Biochemist: The target is a MarR family DNA-binding transcriptional regulator from Streptosporangiales.

Target sequence: MSLNPKIVGQAEDAHEAVLVRALATTGVTKQHWIALTLAATATDPAPTGEPAARLSQALRSADPAQVRQILDDLVTAGLLTTEHAVTPAGQELFARVRAETGQVVARAYAGIPADDLRTAARVLELVTSRLDREA

Starting antibody Fv, numbered sequentially along each chain: VH: QVQLVQSGAEVKKPGASVKVSCKASGYNSLFIWINWVRQAPGQGLEWMGEISMLSGKPYYDEKFQGRVTMTRDTSISTAYMELSRLRSDDTAVYYCARRLFLSKDGLDYWGQGTTVTVSS VL: DIQMTQSPSFLSASVGDRVTITCRASQSVGNDLAWYQQKPEKAPKRLIYKASTLQSGVPSRFSGSGSGTEFTLTISSLQPEDFATYYCQQLYSKVHTFGQGTKLEIK

Backbone model:
């Protein structure tokens, strides 16, 4: 069986389920997690003036009011600063969830040849780029 | 299982302070808010404030601002509420209750309550 | 602070009755509303969250509806254990205001 949309969707669902289980113990939603991840992994402060636009793109359809509310929730909880940079508390939450999910994912990927993983990544990036141009 | 256990009843004179503790046990005693809610005799529930067990950041209702201090000690999974300059109308049952982090679902677990009596 | 006003404040009803309790917010709170039941000398217990989601373990005769500024809690057929005081709470703002309560007594 060759790569097809069903296989891609099933793989995404399986990865999401790992994350959802890890998040269930914290009360953090996936949307809050995506926003926290963007802040925690940001290394370039130059685009700090557009956190709502970057989050809207990452969520792929959230309305602007919802995006603002997600960011405000994270600031209120003390996970982001008012400038939307990650705080030490935000980093701790991010690291804990990342470690839990990372162990599960690592076991699932273990033993797959490195060349197969590289090829899969290249193919998926190519297909994604081609589909994005069709939009 | 999740459980919130509060310190025992207190009797205080006007002008004194009271400090109530709330120990959270069970899984996830860190990624939560501990809320404080009081109830005067025969009256309704009154939200006082909440504190993040993770960051220690509190939010208070303005009517208690300046008299209430909420703190926590993560090493023993315990939150504290201190109310100062007590008056007779501070006589109430004081509850702690849990809100999951980033949840707007309300308070899913409650402590047993701590009765504070302020009388001369 | 967002003011939450419940009506009625007091309700007398019989076992088997259908009752409705209303909660009104002074400004929109979306669906960030929870309902609680409290029996004498007990801590409150959450019944409903996000306006309409029934807490696990709560009987299906309880339901919630509404959004924005007006919300209802409905008990479709009262049972003896339902006589209690009911509170709404908004969680939209940073100050999580309760309604004043509705005391439901047996007729």
């Amino acid at each position: 069986m060759s790569l097809n949309p069903k296989i891609v969707g099933q793989a995404e669902d399986a990865h999401e389920a790992v994350l959802v289980r890890a998040l269930a113990t914290t009360g953090v939603t996936k949307q809050h997690w995506i926003a926290l991840t963007l802040a925690a992994t940001a290394t370039d402060p130059a685009p700090t003036g557009e956190p709502a636009a970057r989050l809207s793109q990452a969520l792929r359809s959230a309305d602007p009011a919802q995006v603002r509310q997600i960011l405000d929730d994270l600031v209120t909880a003390g996970l982001l600063t008012t400038e939307h940079a990650v705080t030490p508390a935000g980093q701790e939450l991010f690291a804990r969830v990342r470690a839990e999910t990372g162990q599960v994912v690592a076991r699932a990927y273990a033993g797959i040849p490195a060349d197969d993983l590289r090829t899969a990544a290249r193919v998926l990036e190519l297909v994604t780029s081609r589909l994005d141009r069709e939009a | 299982q999740v459980q919130l256990v509060q310190s025992g009843a207190e009797v205080k004179k006007p002008g004194a302070s009271v400090k109530v503790s709330c120990k959270a046990s069970g899984y996830n005693s860190l990624f939560i808010w501990i809320n404080w809610v009081r109830q005067a005799p025969g009256q309704g529930l009154e939200w006082m404030g909440e504190i993040s067990m993770l960051s220690g950041k509190p939010y208070y209702d303005e009517k208690f601002q300046g008299r209430v201090t909420m703190t926590r000690d993560t090493s023993i999974s315990t939150a504290y509420m201190e109310l100062s300059r007590l008056r007779s109308d501070d006589t109430a049952v004081y509850y702690c209750a849990r809100r999951l982090f980033l949840s707007k679902d309300g308070l899913d677990y409650w402590g047993q309550g701590t009765t504070v009596t302020v009388s001369s | 602070d967002i003011q939450m006003t419940q009506s009625p404040s007091f309700l007398s009803a019989s076992v088997g009755d259908r009752v409705t309790i209303t909660c009104r917010a002074s400004q929109s709170v979306g669906n960030d509303l929870a309902w609680y039941q409290q029996k004498p000398e007990k801590a409150p217990k959450r019944l409903i969250y996000k306006a309409s989601t029934l807490q696990s373990g709560v009987p299906s005769r309880f339901s919630g509806s509404g959004s924005g500024t007006e919300f209802t809690l409905t008990i479709s057929s009262l049972q003896p254990e339902d006589f209690a005081t009911y509170y709404c709470q908004q969680l939209y703002s940073k100050v999580h205001t309760f309604g004043q309560g509705t005391k439901l007594e047996i007729k």

Structural biologist: Every structure and outcome here comes from a computed prediction of the interface, with nothing measured in a lab.

Biochemist: What do heavy-chain F31V and F101W do?

Structural biologist: They are predicted to weaken binding, so the starting design stays. In CDR-H1, F31 rests against target T26, L93 and R96. In CDR-H3, F101 meets target A77 and L79 and shares a backbone hydrogen bond with T26. The variant cannot be placed reliably, leaving its contacts unknown.

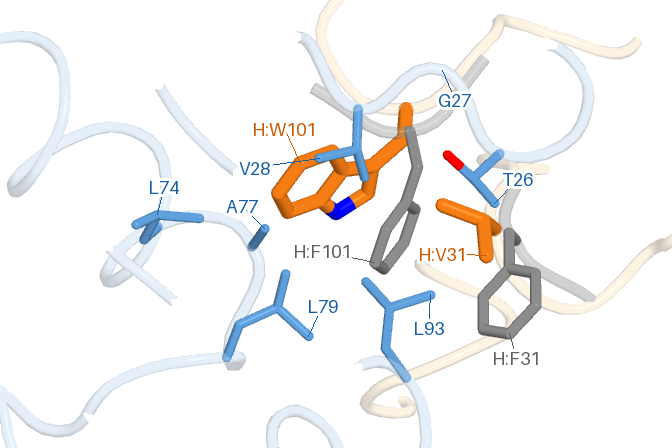
Heavy-chain F31V and F101W near target T26, L79 and L93, with old side chains gray, new ones orange and target residues blue. Here and below, any dashes link polar atoms that lie close in one sampled model; the text counts only contacts that most of the models share.

Biochemist: And heavy-chain K57V with P58T, in CDR-H2?

Structural biologist: This variant comes out ahead in the prediction and becomes the working design. Neither original residue holds a steady contact; V57 now grazes target T76, A77 and G78, while T58 stays clear. Heavy-chain S55 gains a hydrogen bond to the target's A77 backbone, and heavy-chain L30 and L54 reach target R96 and E92, respectively, although heavy-chain L102 leaves target D73. The benefit may be indirect, through loop positioning.

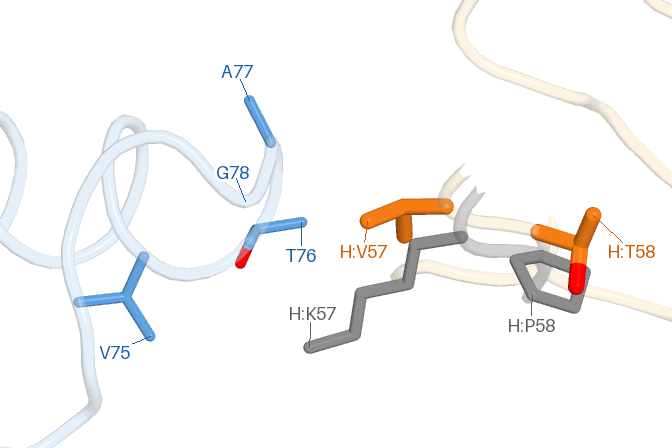
Heavy-chain K57V and P58T with target T76, A77 and G78.

Biochemist: What about heavy-chain W33S and S55Y?

Structural biologist: They are predicted to destabilize the complex greatly. Both original residues engage target A77, W33 by packing and S55 by hydrogen bonding. Lost aromatic surface or crowding by tyrosine could be responsible, but no dependable structure emerges to tell us.

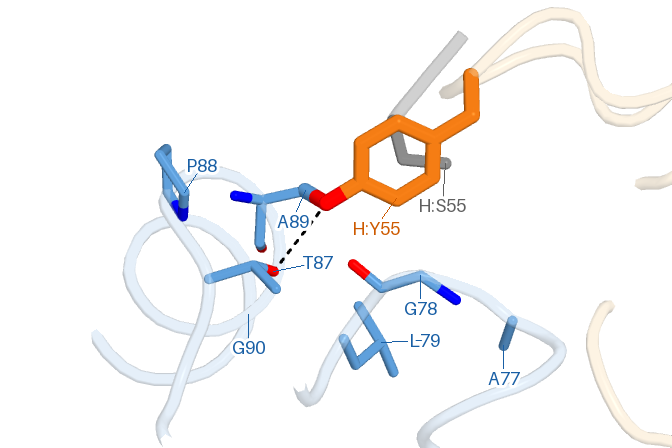
Heavy-chain S55Y with target A77, G78 and A89.

Biochemist: How do heavy-chain S55A and L102F fare?

Structural biologist: They are predicted to strengthen binding, and both carry forward. A55 trades serine's hydrogen bond for packing against target loop residue G78. F102 keeps leucine's contacts with target V28, H32 and L79 and adds G27, D73, L74 and A77, while heavy-chain F101 loses that A77 contact. Broader packing may help, though neither substitution is isolated.

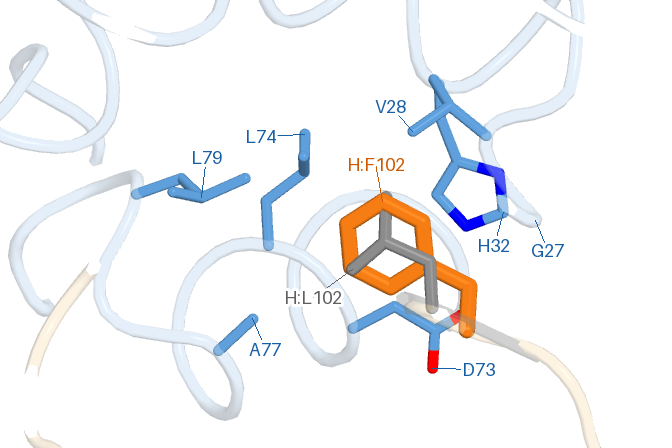
Heavy-chain L102F with target V28, H32, L74 and L79.

Biochemist: What happens with heavy-chain Y27T and L100N?

Structural biologist: Predicted binding is about the same, so the working design stands. Y27 in CDR-H1 and L100 in CDR-H3 both lean on target T25; their polar replacements make no lasting contact. Target T26's backbone loses its hydrogen bond with heavy-chain F101 but gains one with heavy-chain N28, possibly compensating.

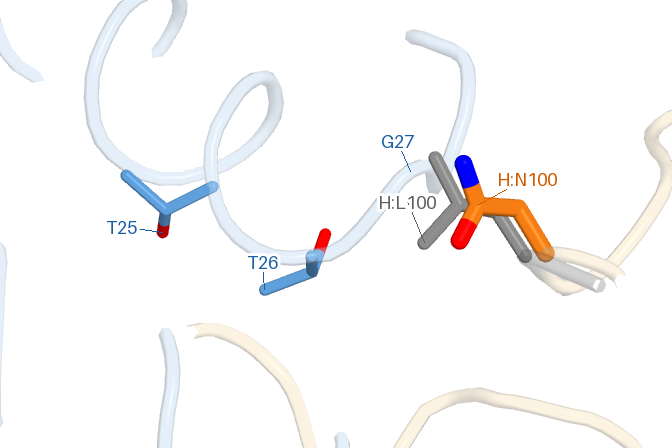
Heavy-chain L100N with target T25, T26 and G27.

Biochemist: And heavy-chain Y27V with L100A?

Structural biologist: The prediction is essentially level, and neither is kept. V27 only brushes target T25, A100 disengages, and heavy-chain F101 loses its backbone bond to target T26. Large side chains seem dispensable at both substituted positions.

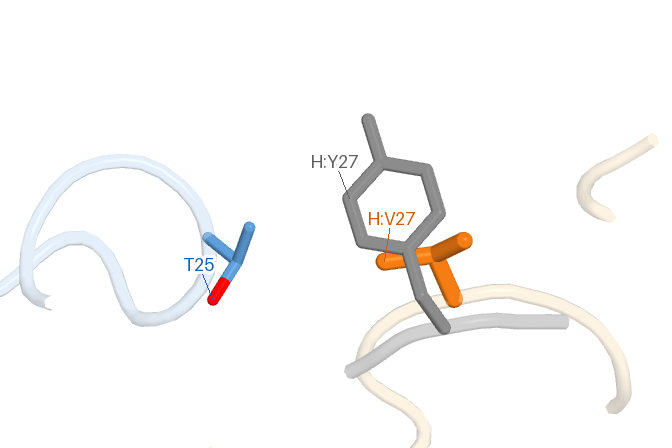
Heavy-chain Y27V with target T25.

Biochemist: What about heavy-chain F102L together with S103L?

Structural biologist: The pair is predicted to stabilize the complex and enters the working design. L102 covers less than phenylalanine, retaining target V28, H32 and L79, but forms a backbone hydrogen bond with G27. L103 packs against that same glycine, where serine had no steady partner. Heavy-chain F101 regains target A77 and loses its T26 bond. Glycine leaves the backbone accessible, so a closer fit there may explain the gain.

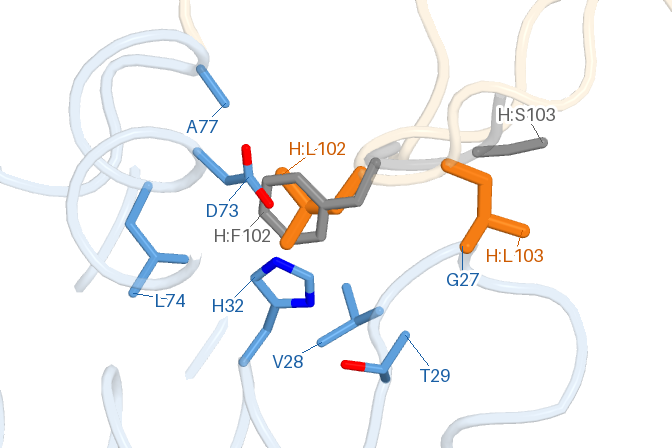
Heavy-chain F102L and S103L with target G27, V28 and H32.

Biochemist: How about heavy-chain L54W and Y59H, in CDR-H2?

Structural biologist: They leave predicted binding roughly unchanged and are not adopted. Like leucine, W54 lies against target E92 and L93, while packing on A89 gives way to a hydrogen bond with its backbone. H59 preserves tyrosine's packing and hydrogen bond at target T76. Each replacement apparently fills the old role.

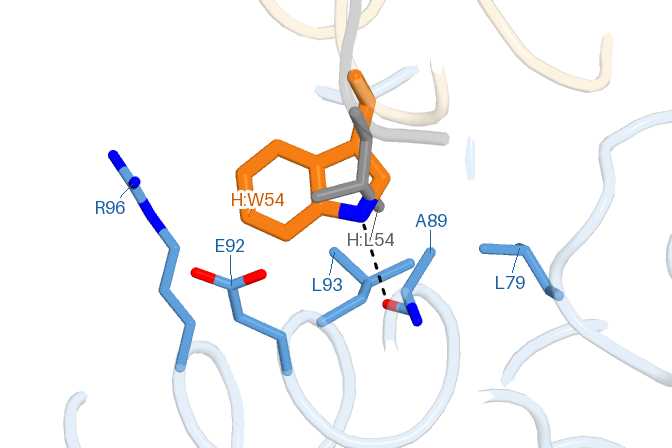
Heavy-chain L54W with target A89, E92 and L93.

Biochemist: And heavy-chain S52N with L102F?

Structural biologist: This is about a tie in the prediction, so nothing carries forward. Serine skims target A77, whereas N52 hydrogen-bonds to its backbone. F102 keeps the bond to target G27 and adds D73, L74 and A77, but heavy-chain F101 loses target A77 and L79. The neighboring rings may compete for one surface.

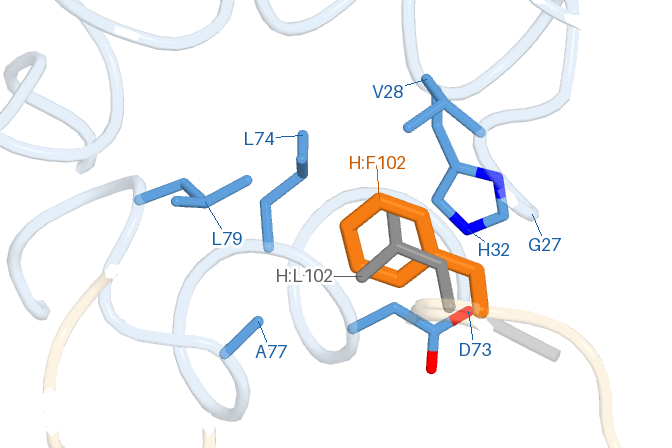
Heavy-chain L102F with target G27, D73, A77 and L79.

Biochemist: What do heavy-chain F31A and V57E do?

Structural biologist: They are predicted to weaken binding sharply. A31 retains target T26 but loses L93 and R96, and heavy-chain L30 also comes off that arginine. E57 grazes the same residues as valine. The missing ring is a plausible cause, though the added charge could contribute.

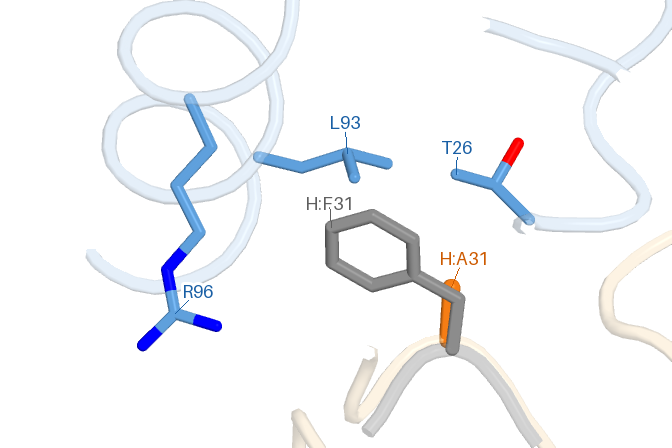
Heavy-chain F31A with target T26, L93 and R96.

Biochemist: How do heavy-chain L54P and L100N compare?

Structural biologist: They come out far behind in the prediction. L54 spans target helix residues A89, E92 and L93; proline scarcely reaches A89 and may distort CDR-H2. N100 gives up only faint contacts with target T25 and G27. Since L100N is tolerated in an earlier pairing, proline is the likelier cause.

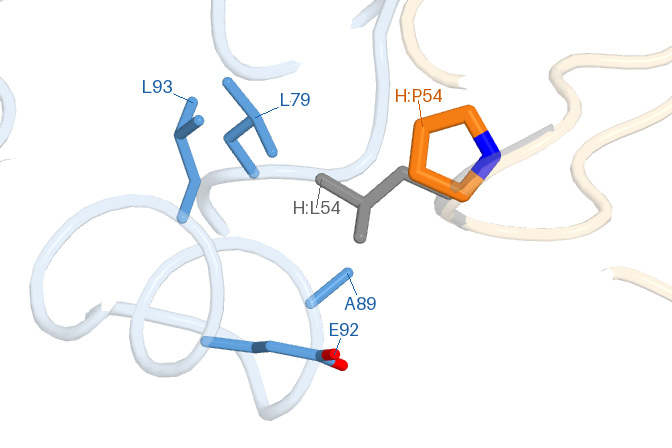
Heavy-chain L54P with target A89, E92 and L93.

Biochemist: What about heavy-chain F101M and L102Q?

Structural biologist: The prediction is a much less stable complex. M101 keeps target L79 but loses A77 and L93. Q102 keeps target V28 and the G27 backbone bond but loses H32 and L79. A flexible chain and a polar amide probably cover this largely nonpolar patch poorly.

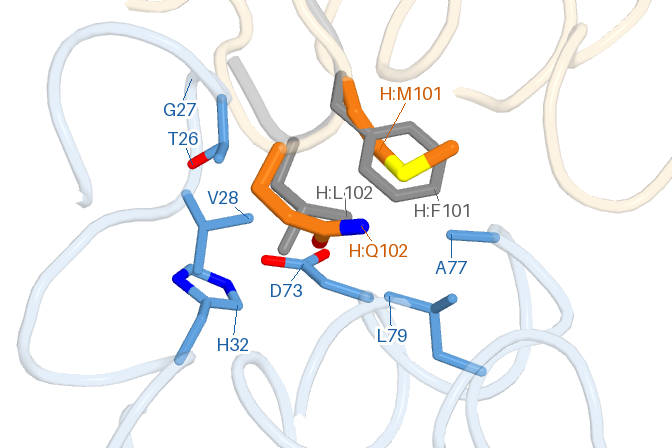
Heavy-chain F101M and L102Q with target V28, H32, A77 and L79.

Biochemist: And heavy-chain L54R with A55F?

Structural biologist: Predicted binding is far weaker. R54 exchanges leucine's helix packing for a salt bridge to target E92, but lies near the likewise positive R96. F55 presses on target L79 and A89, where alanine only brushes the surface. Repulsion, lost packing or added bulk may outweigh the new contacts.

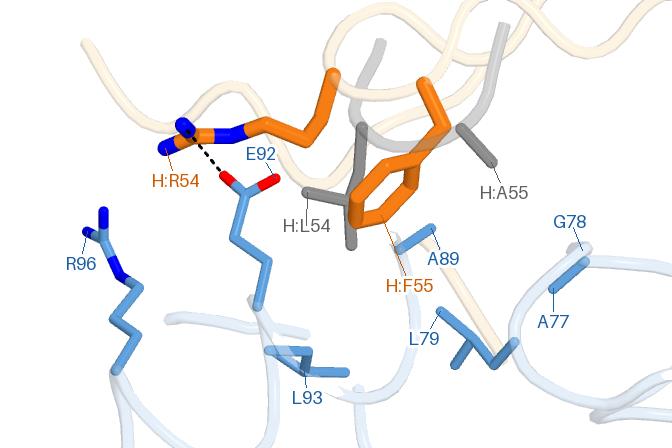
Heavy-chain L54R and A55F with target L79, A89, E92 and R96.

Biochemist: What happens with heavy-chain F31L and A55W?

Structural biologist: That variant falls far behind in the prediction. It removes the ring that meets target T26, L93 and R96, and puts tryptophan where alanine skims target A77, G78 and A89. Crowding is conceivable, but the modelled placement is too uncertain to establish a cause.

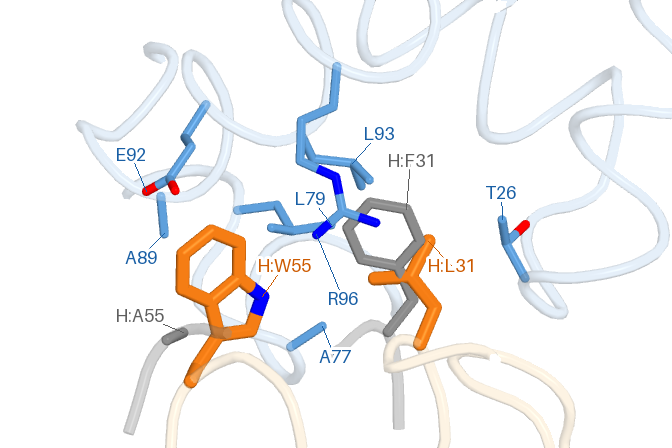
Heavy-chain F31L and A55W with target T26, A77, A89 and L93.

Biochemist: Which design ranks highest overall?

Structural biologist: The one carrying heavy-chain S55A, K57V, P58T and S103L, with L102 restored. It comes out far ahead of the start in the prediction, with moderate confidence in its interface.

Its sequence: VH: QVQLVQSGAEVKKPGASVKVSCKASGYNSLFIWINWVRQAPGQGLEWMGEISMLAGVTYYDEKFQGRVTMTRDTSISTAYMELSRLRSDDTAVYYCARRLFLLKDGLDYWGQGTTVTVSS VL: DIQMTQSPSFLSASVGDRVTITCRASQSVGNDLAWYQQKPEKAPKRLIYKASTLQSGVPSRFSGSGSGTEFTLTISSLQPEDFATYYCQQLYSKVHTFGQGTKLEIK

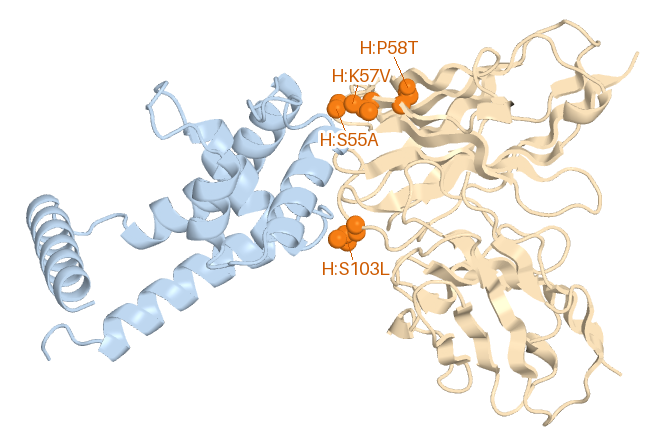
The whole final complex, with the target pale blue, the binder pale orange and side chains that differ from the start as orange spheres.

Biochemist: What does this target want from a binder?

Structural biologist: The predictions favor nonpolar packing, mostly from the heavy chain, supported by hydrogen bonds to the target's backbone. Heavy-chain F31 and a large hydrophobic residue at 54, leucine or tryptophan, cover the target helix around L93. Heavy-chain F101, leucine or phenylalanine at 102, and L103 cover the target patch spanning G27, V28, H32 and L79. Heavy-chain W33 meets target A77, while heavy-chain N28 and Y59 bond to the backbone of target T25 and T76, respectively; light-chain K94 also rests on target T76.

On the heavy chain, the predictions also favor a small residue at 55 alongside V57 and T58, and tolerate change at 27 and 100. They argue against shrinking 31 or 33, proline or arginine at 54, aromatic bulk at 55, glutamate at 57, replacing F101, and glutamine at 102. Because the substitutions come in pairs, each single-position preference remains an inference.